Q: The target is the putative HNH nuclease YajD from Clostridia.

Target sequence: MSKKICLGKGCNNLVDRTEKYCLTCSKKRVIEKRENNRKYDHHNRDKKIKNFYHSKAWKKFREGILIRDNYLCQECLKENIITNAEIVHHIVEVREDFEKRFVYDNCFSVCKACHNRIHNKI

Starting binder: QYRLNIKPPPLEGGESEIGRELNRILRDLKRAVENKDYDAIRELVSRLYKVMEKAEKTFSSKAFKIRLRMLRAVAQIAEEMANQ

In silico complex, binder last:
């Protein structure tokens, strides 16, 4: 029954000759792989969201929300202020739930000032 | 208590006499609402409806006609305020 040194970078732990990595290095490799997968998935999601906002389907849907809201800022209306809408806002952001991007009840029209306020303008 | 921060919708071909007239009416309506000048509000709403009718006869785009929905909503709100 012979042992060998773990193949982990700078590791001196002994493992069975049928193993490549000790328990510690095996856990590190799993963690690193998960982190790399998260970075890759994040990049692809950013690209998908960017493509959505440039799409013809979005532009048509956005106009439908504006028409529904009579081109008026819905936040200003709550305060009895009548203001032109310029932006269609997603209550659940497209990044958070892509499948709600075309849901009418997930969107409303706002002016630039109210949109900045919703996003905690400084 | 209402306040107006409204600009006229974009018109076909940019600036026009109808667009300038809309801008004047909305500016004056904002002041009349702030001052609770209900006689002025009623007169300005009447003028706004007339200018909107002229705009509908002058411009043919469906997109433009849909954007007049905003002005109709403004006129209705102001009229209700003056007649309450």
């Amino acid at each position: 029954m012979s042992k060998k040194i773990c193949l982990g970078k700078g590791c001196n732990n002994l493992v069975d000759r049928t193993e490549k990595y000790c328990l510690t290095c095996s856990k590190k490799r799993v963690i690193e792989k998960r982190e790399n997968n998260r970075k890759y998935d994040h990049h692809n999601r950013d690209k998908k969201i960017k493509n959505f906002y440039h799409s013809k389907a979005w532009k048509k849907f956005r106009e439908g929300i504006l028409i529904r809201d009579n081109y008026l800022c819905q936040e200003c209306l709550k305060e009895n202020i009548i203001t032109n809408a310029e932006i269609v806002h997603h209550i659940v952001e497209v990044r958070e739930d892509f499948e709600k991007r075309f849901v009418y009840d997930n969107c409303f029209s706002v002016c630039k000032a109210c949109h900045n306020r919703i996003h905690n303008k400084i | 208590q209402y306040r107006l921060n409204i600009k006229p919708p974009p018109l076909e071909g940019g600036e026009s006499e109808i667009g300038r007239e809309l801008n004047r009416i909305l500016r004056d309506l904002k002041r009349a609402v702030e001052n609770k000048d209900y006689d002025a509000i009623r007169e300005l709403v009447s003028r706004l409806y007339k200018v909107m009718e002229k705009a509908e006869k002058t411009f043919s785009s469906k997109a433009f006609k849909i954007r007049l929905r905003m002005l109709r909503a403004v006129a209705q709100i102001a009229e209700e305020m003056a007649n309450q």

A: Every structure and outcome here is a model's prediction about the interface, not a laboratory measurement.

Q: The first candidate changes the binder by Tyr2Leu. What happens?

A: Tyr2, in the binder's opening loop, rests against target Asn80 and Ile82. The change is a predicted gain, and this candidate becomes the current lead. Leu2 keeps only the Ile82 contact, so a smaller aliphatic side chain may suit that hydrophobic neighbour better than the ring.

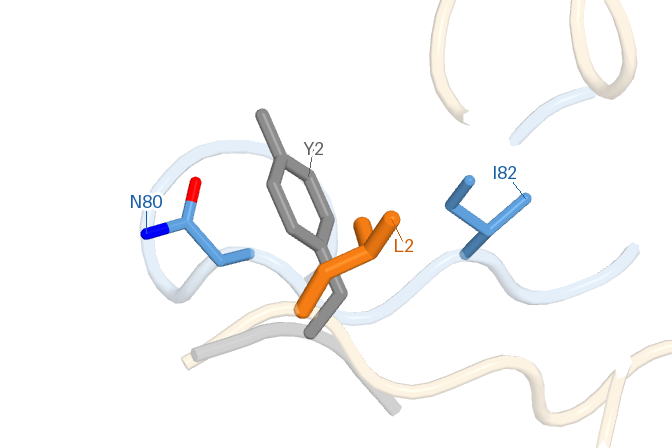
Tyr2Leu is shown with the old side chain gray, the new one orange, and target Asn80 and Ile82 blue. Here and below, any dashes link polar atoms that lie close in one sampled model; a bond that most other predictions lack is treated as absent in the text.

Q: What about Gln1Tyr, Asn5His and Met70Leu together?

A: Binder Gln1 grazes target Asn80, strand residue Asn5 pairs backbones with target Ile82, and Met70 in the third helix leans on target Tyr71. Predicted binding is greatly reduced. The model cannot place this binder reliably, and no single change can be blamed.

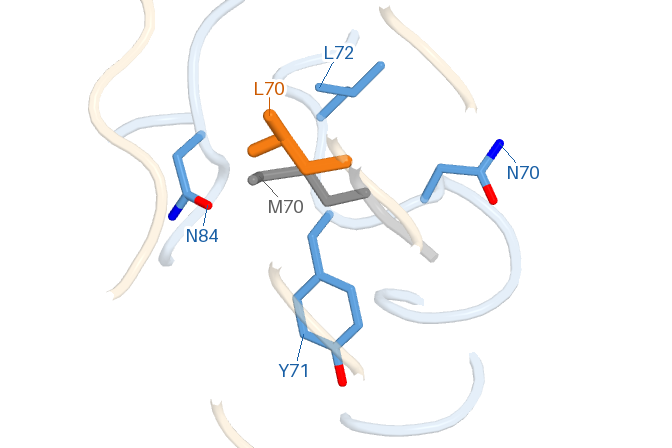
Met70Leu is shown beside target Asn70, Tyr71, Leu72 and Asn84.

Q: How do Arg3Asp, Arg69Gln and Ile77Lys fare?

A: Binder Arg3 makes backbone hydrogen bonds with target Asn80 and Ile82 and touches Ile81. On the third helix, Arg69 meets target Ile67 and Asn70, and Ile77 meets Ile82. The result is a large predicted loss, with no dependable placement. A charge beside hydrophobic Ile82 could be costly, though that change is not isolated.

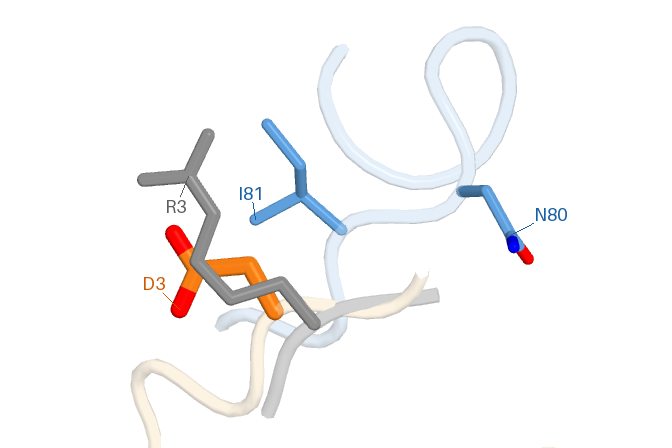
Arg3Asp appears with target Asn80 and Ile81.

Q: And Leu2Thr, Ile6Thr and Ile66Met?

A: In the current lead, Leu2 touches target Ile82, strand residue Ile6 touches target Thr83 and Asn84, and helix residue Ile66 touches target Tyr71. This candidate is far less likely to bind, by the model. Its position is uncertain, but two smaller, more polar threonines may offer too little hydrophobic surface.

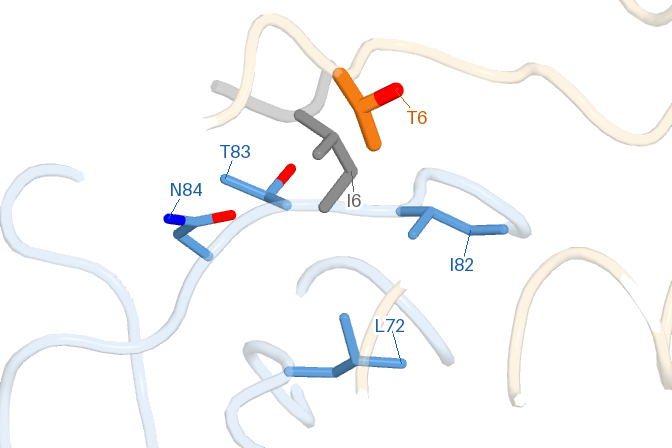
Ile6Thr is drawn with target Leu72, Ile82, Thr83 and Asn84.

Q: What comes of Arg3Met with Met70Tyr?

A: Binder Arg3 pairs with the target backbone at Asn80 and Ile82 and lies against Ile81, while binder Met70 contacts Tyr71. Predicted binding falls sharply. No trustworthy complex emerges to explain why; a rigid ring might fit poorly at position 70, or the lost arginine might matter.

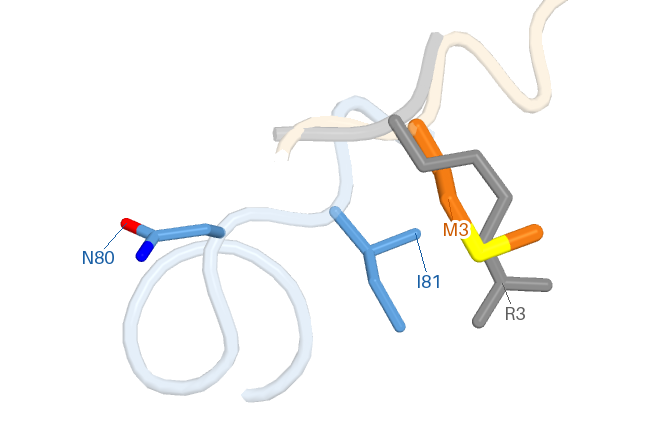
Arg3Met is shown near target Asn80 and Ile81.

Q: What does Lys7Glu do alone?

A: Lys7, on the binder's strand, hydrogen-bonds through its backbone to target Asn84. Predicted binding is reduced, so lysine stays. Glu7 only brushes Asn84, which binder Met70 now contacts. Because the lost bond comes from the backbone, the side chain probably acts indirectly, by altering how the strand sits.

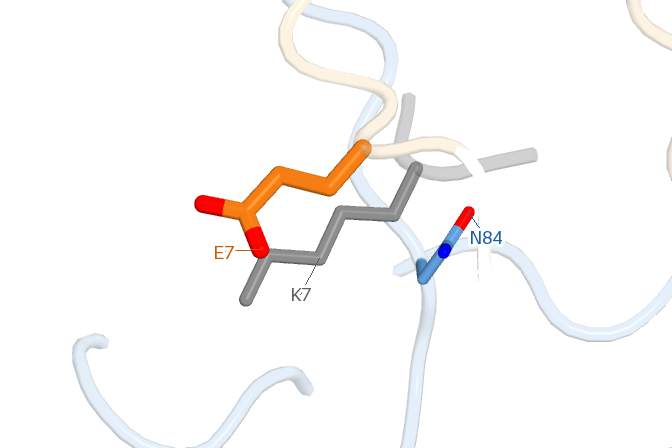
Lys7Glu appears beside target Asn84.

Q: How about Ile6Leu with Met70Gln?

A: Binder Ile6 lies against target Thr83 and Asn84, and binder Met70 against Tyr71. Predicted binding is improved, and both changes enter the current lead. Leu6 now touches target Ile82. Gln70 contacts target Tyr71 and Leu72 and hydrogen-bonds to the Tyr71 backbone and to Asn84. Binder Lys7 loses its Asn84 bond, and Ala73 and Ile77 ease off target Asn70 and Ile82, respectively. Glutamine plausibly helps by combining methionine's reach with an amide, but the two changes are not separated.

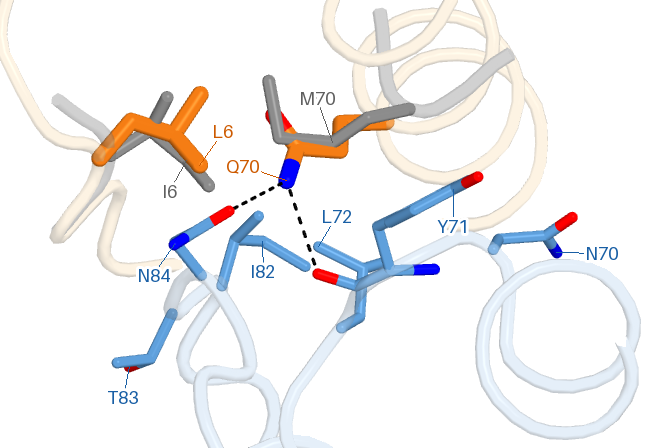
Met70Gln and Ile6Leu are shown with target Tyr71, Leu72, Ile82 and Asn84.

Q: What follows from Leu2Asn, Gln70Thr and Ile77Ser?

A: Binder Leu2 touches target Ile82, Gln70 bridges target Tyr71 and Asn84, and Ile77 skims target Leu77, Asn80 and Ile82. The predicted loss is large, and the binder has no clear placement. Threonine may be too short for the bridge, while the other changes remove hydrophobic surface near Ile82.

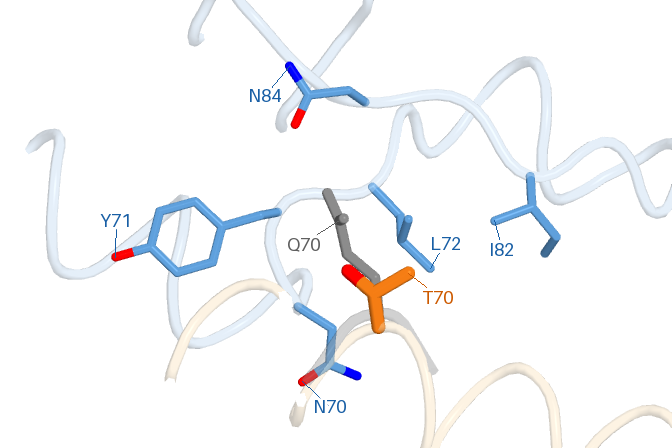
Gln70Thr, laid onto the earlier design's pose, is shown near target Tyr71, Leu72 and Asn84.

Q: Next are Asn5Glu, Pro8Leu and Asn23Glu. How do they compare?

A: Binder Asn5 pairs backbones with target Ile82. Neither Pro8, in a loop, nor Asn23, in the first helix, has a steady target contact. This is a predicted gain, and all three changes join the current lead.

Glu5 makes backbone bonds with target Asn80 and Ile82 and touches Ile81, while Leu8 covers target Ile82, Thr83 and Asn84. Binder Lys7 now pairs with Ile82 and touches Ile81, and binder Met81 reaches Asn80. Binder Leu2 and Arg3 lose contacts, and Glu23 gains none. The strand appears to slide by two residues, with Glu5 taking over the role of Arg3. Leu8 may favor this alignment by adding hydrophobic surface and removing proline's backbone constraint.

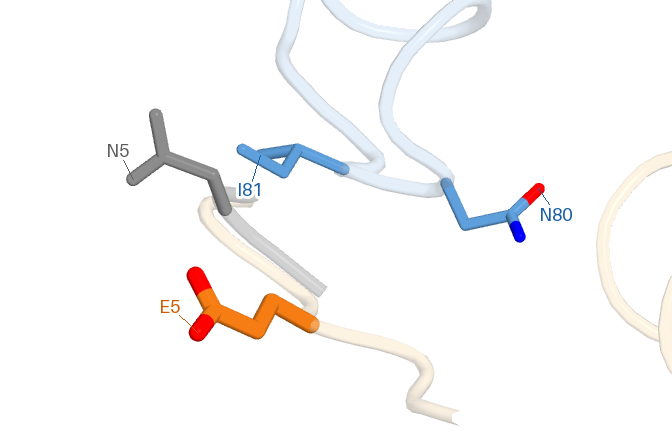
Asn5Glu appears near target Asn80 and Ile81, with the old binder laid onto the new pose.

Q: What about Lys7Glu, Glu17Gly and Glu43Lys?

A: Binder Lys7 touches target Ile81 and pairs with Ile82; Glu17 and Glu43, in the binder's first two helices, have no lasting target contact. Predicted binding is essentially unchanged, and the current lead stands. Glu7 keeps both interactions and adds target Thr83, while the other two remain uninvolved. The preserved backbone pairing probably explains the tolerance.

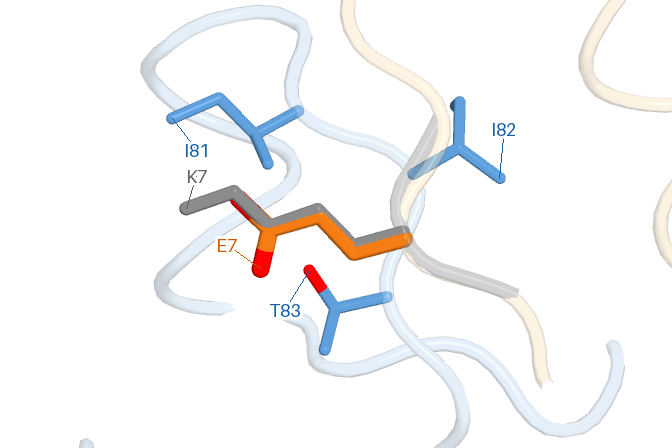
Lys7Glu is drawn with target Ile81, Ile82 and Thr83.

Q: How does Leu8Lys turn out?

A: Binder Leu8 lies across target Ile82, Thr83 and Asn84. By the model, this candidate is less likely to bind. Lys8 finds no steady contact, and binder Glu5 and Lys7 lose interactions as Leu2 and Arg3 regain theirs. The strand seems to slip back, suggesting that leucine anchors the newer alignment.

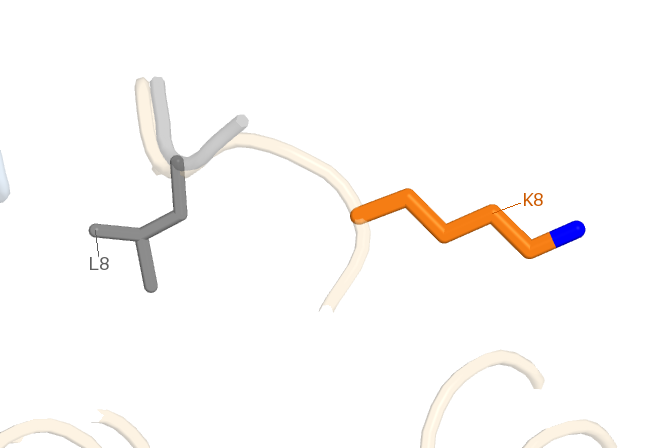
Leu8Lys is shown with the old binder laid onto the new pose and no target residue near enough to draw.

Q: And Lys7Glu with Lys36Glu?

A: Binder Lys7 contacts target Ile81 and the Ile82 backbone, whereas loop residue Lys36 has no steady target partner. The prediction stays about level, so neither change is kept. Glu7 preserves both interactions and Glu36 adds none, which fits the outcome.

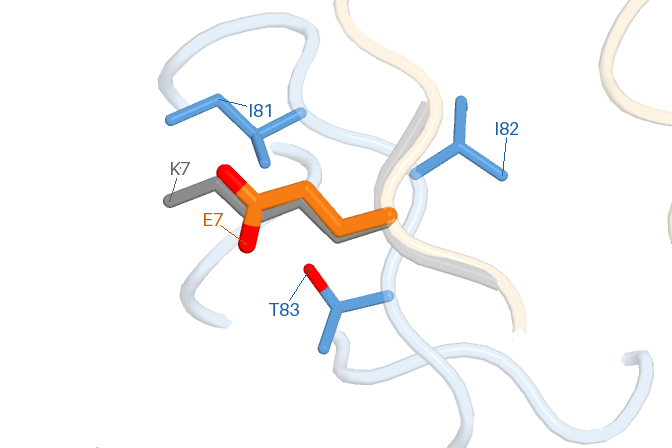
Lys7Glu appears alongside target Ile81, Ile82 and Thr83.

Q: What happens with Leu4Gln, Glu5Gly and Ala73Asp?

A: Binder Leu4, just before the strand, touches target Ile82, and Glu5 pairs with target Asn80 and Ile82. Helix residue Ala73 sits against target Asn70. Predicted binding drops steeply, leaving no reliable arrangement. Lost hydrophobic contact, a more flexible strand and a charge in a snug space could each contribute.

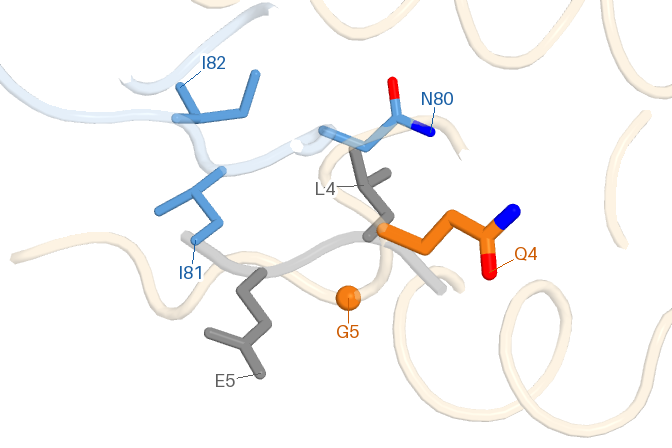
Glu5Gly and Leu4Gln, laid onto the earlier design's pose, are shown with target Asn80, Ile81 and Ile82.

Q: What does Lys7Glu alone do to the current lead?

A: Binder Lys7 again starts against target Ile81, its backbone bonded to Ile82. There is no appreciable predicted change, and lysine is retained. Glu7 makes the same contacts. This change gives a predicted loss in the earlier alignment, where position 7 bonds to Asn84, so its cost seems to depend on where the strand sits.

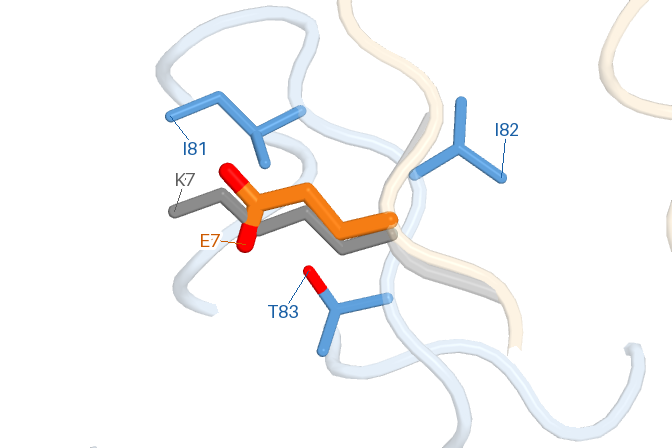
Lys7Glu is shown next to target Ile81, Ile82 and Thr83.

Q: How do Leu6Ile, Arg69Trp and Gln70Arg fare?

A: Binder Leu6 touches target Ile82. Arg69 hydrogen-bonds to target Asn70 and the Ile67 backbone, and Gln70 to target Asn84 and the Tyr71 backbone. A large predicted loss follows. The model settles on no convincing complex, perhaps because the bulkier helix residues cannot reproduce those bonds, though Ile6 may also contribute.

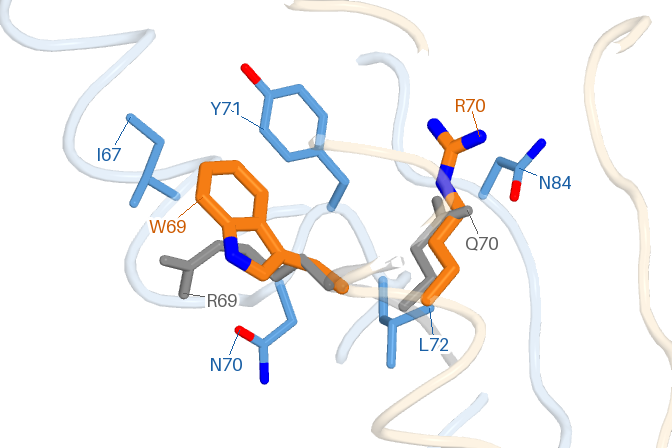
Gln70Arg and Arg69Trp appear with target Ile67, Asn70, Tyr71, Leu72 and Asn84.

Q: And Arg3Glu, Leu8Asn and Gln70Leu?

A: Binder Arg3 only grazes target Asn80, Leu8 covers target Ile82 through Asn84, and Gln70 bonds to target Tyr71 and Asn84. This candidate is much less likely to bind, by the model, and its placement is unresolved. A leucine side chain cannot make glutamine's hydrogen bonds, and asparagine probably weakens the anchor at position 8.

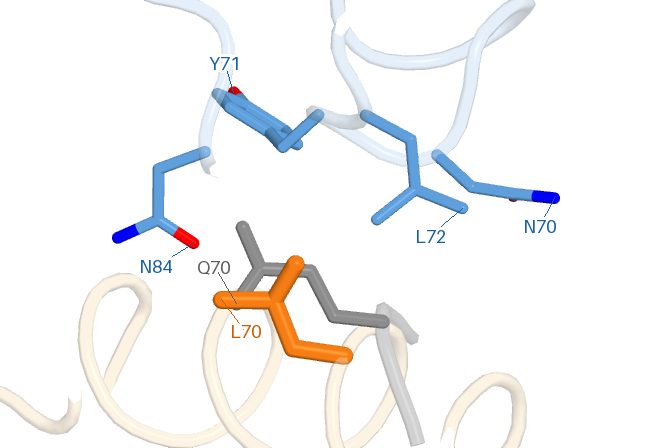
Gln70Leu is drawn with target Asn70, Tyr71, Leu72 and Asn84.

Q: Which design is best overall?

A: It is the current lead, carrying Tyr2Leu, Asn5Glu, Ile6Leu, Pro8Leu, Asn23Glu and Met70Gln. Its predicted binding is far better than the starting binder's, and its interface is modelled with confidence.

Final binder: QLRLELKLPPLEGGESEIGRELERILRDLKRAVENKDYDAIRELVSRLYKVMEKAEKTFSSKAFKIRLRQLRAVAQIAEEMANQ

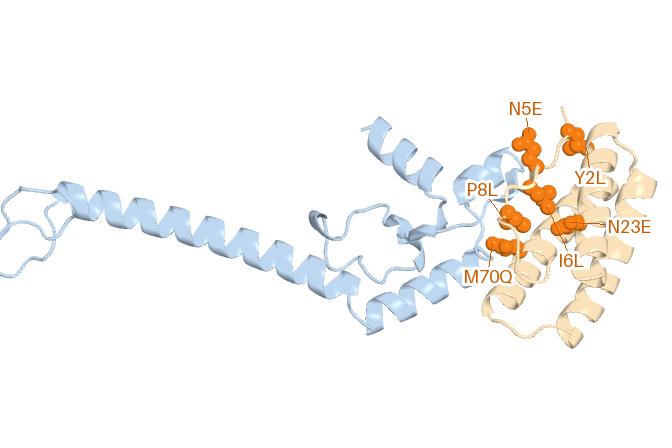
The whole final complex is shown with the target pale blue, the binder pale orange, and side chains that differ from the start as orange spheres.

Q: What does this target want from a binder?

A: The predictions favor a strand that pairs with the backbone of target Asn80 and Ile82 through binder positions 5 and 7, while leucines at 4, 6 and 8, joined by Val74, gather around Ile82. Leu8 has the clearest individual support. In this alignment, position 7 accepts lysine or glutamate.

On the binder's third helix, they favor long polar side chains: Arg69 bonding to target Ile67 and Asn70, and Gln70 bridging target Tyr71 and Asn84. Around these, binder Ile66 meets Tyr71, small Ala73 fits against Asn70, binder Met81 touches Asn80, and Lys62 forms a salt bridge with target Glu63.

The predictions disfavor lysine at position 8, along with combinations that make the hydrophobic contacts polar, put glycine in the strand or replace Arg69 or Gln70, although those combinations leave each change's share uncertain. The changes tried at binder positions 17, 36 and 43, outside the interface, make little predicted difference.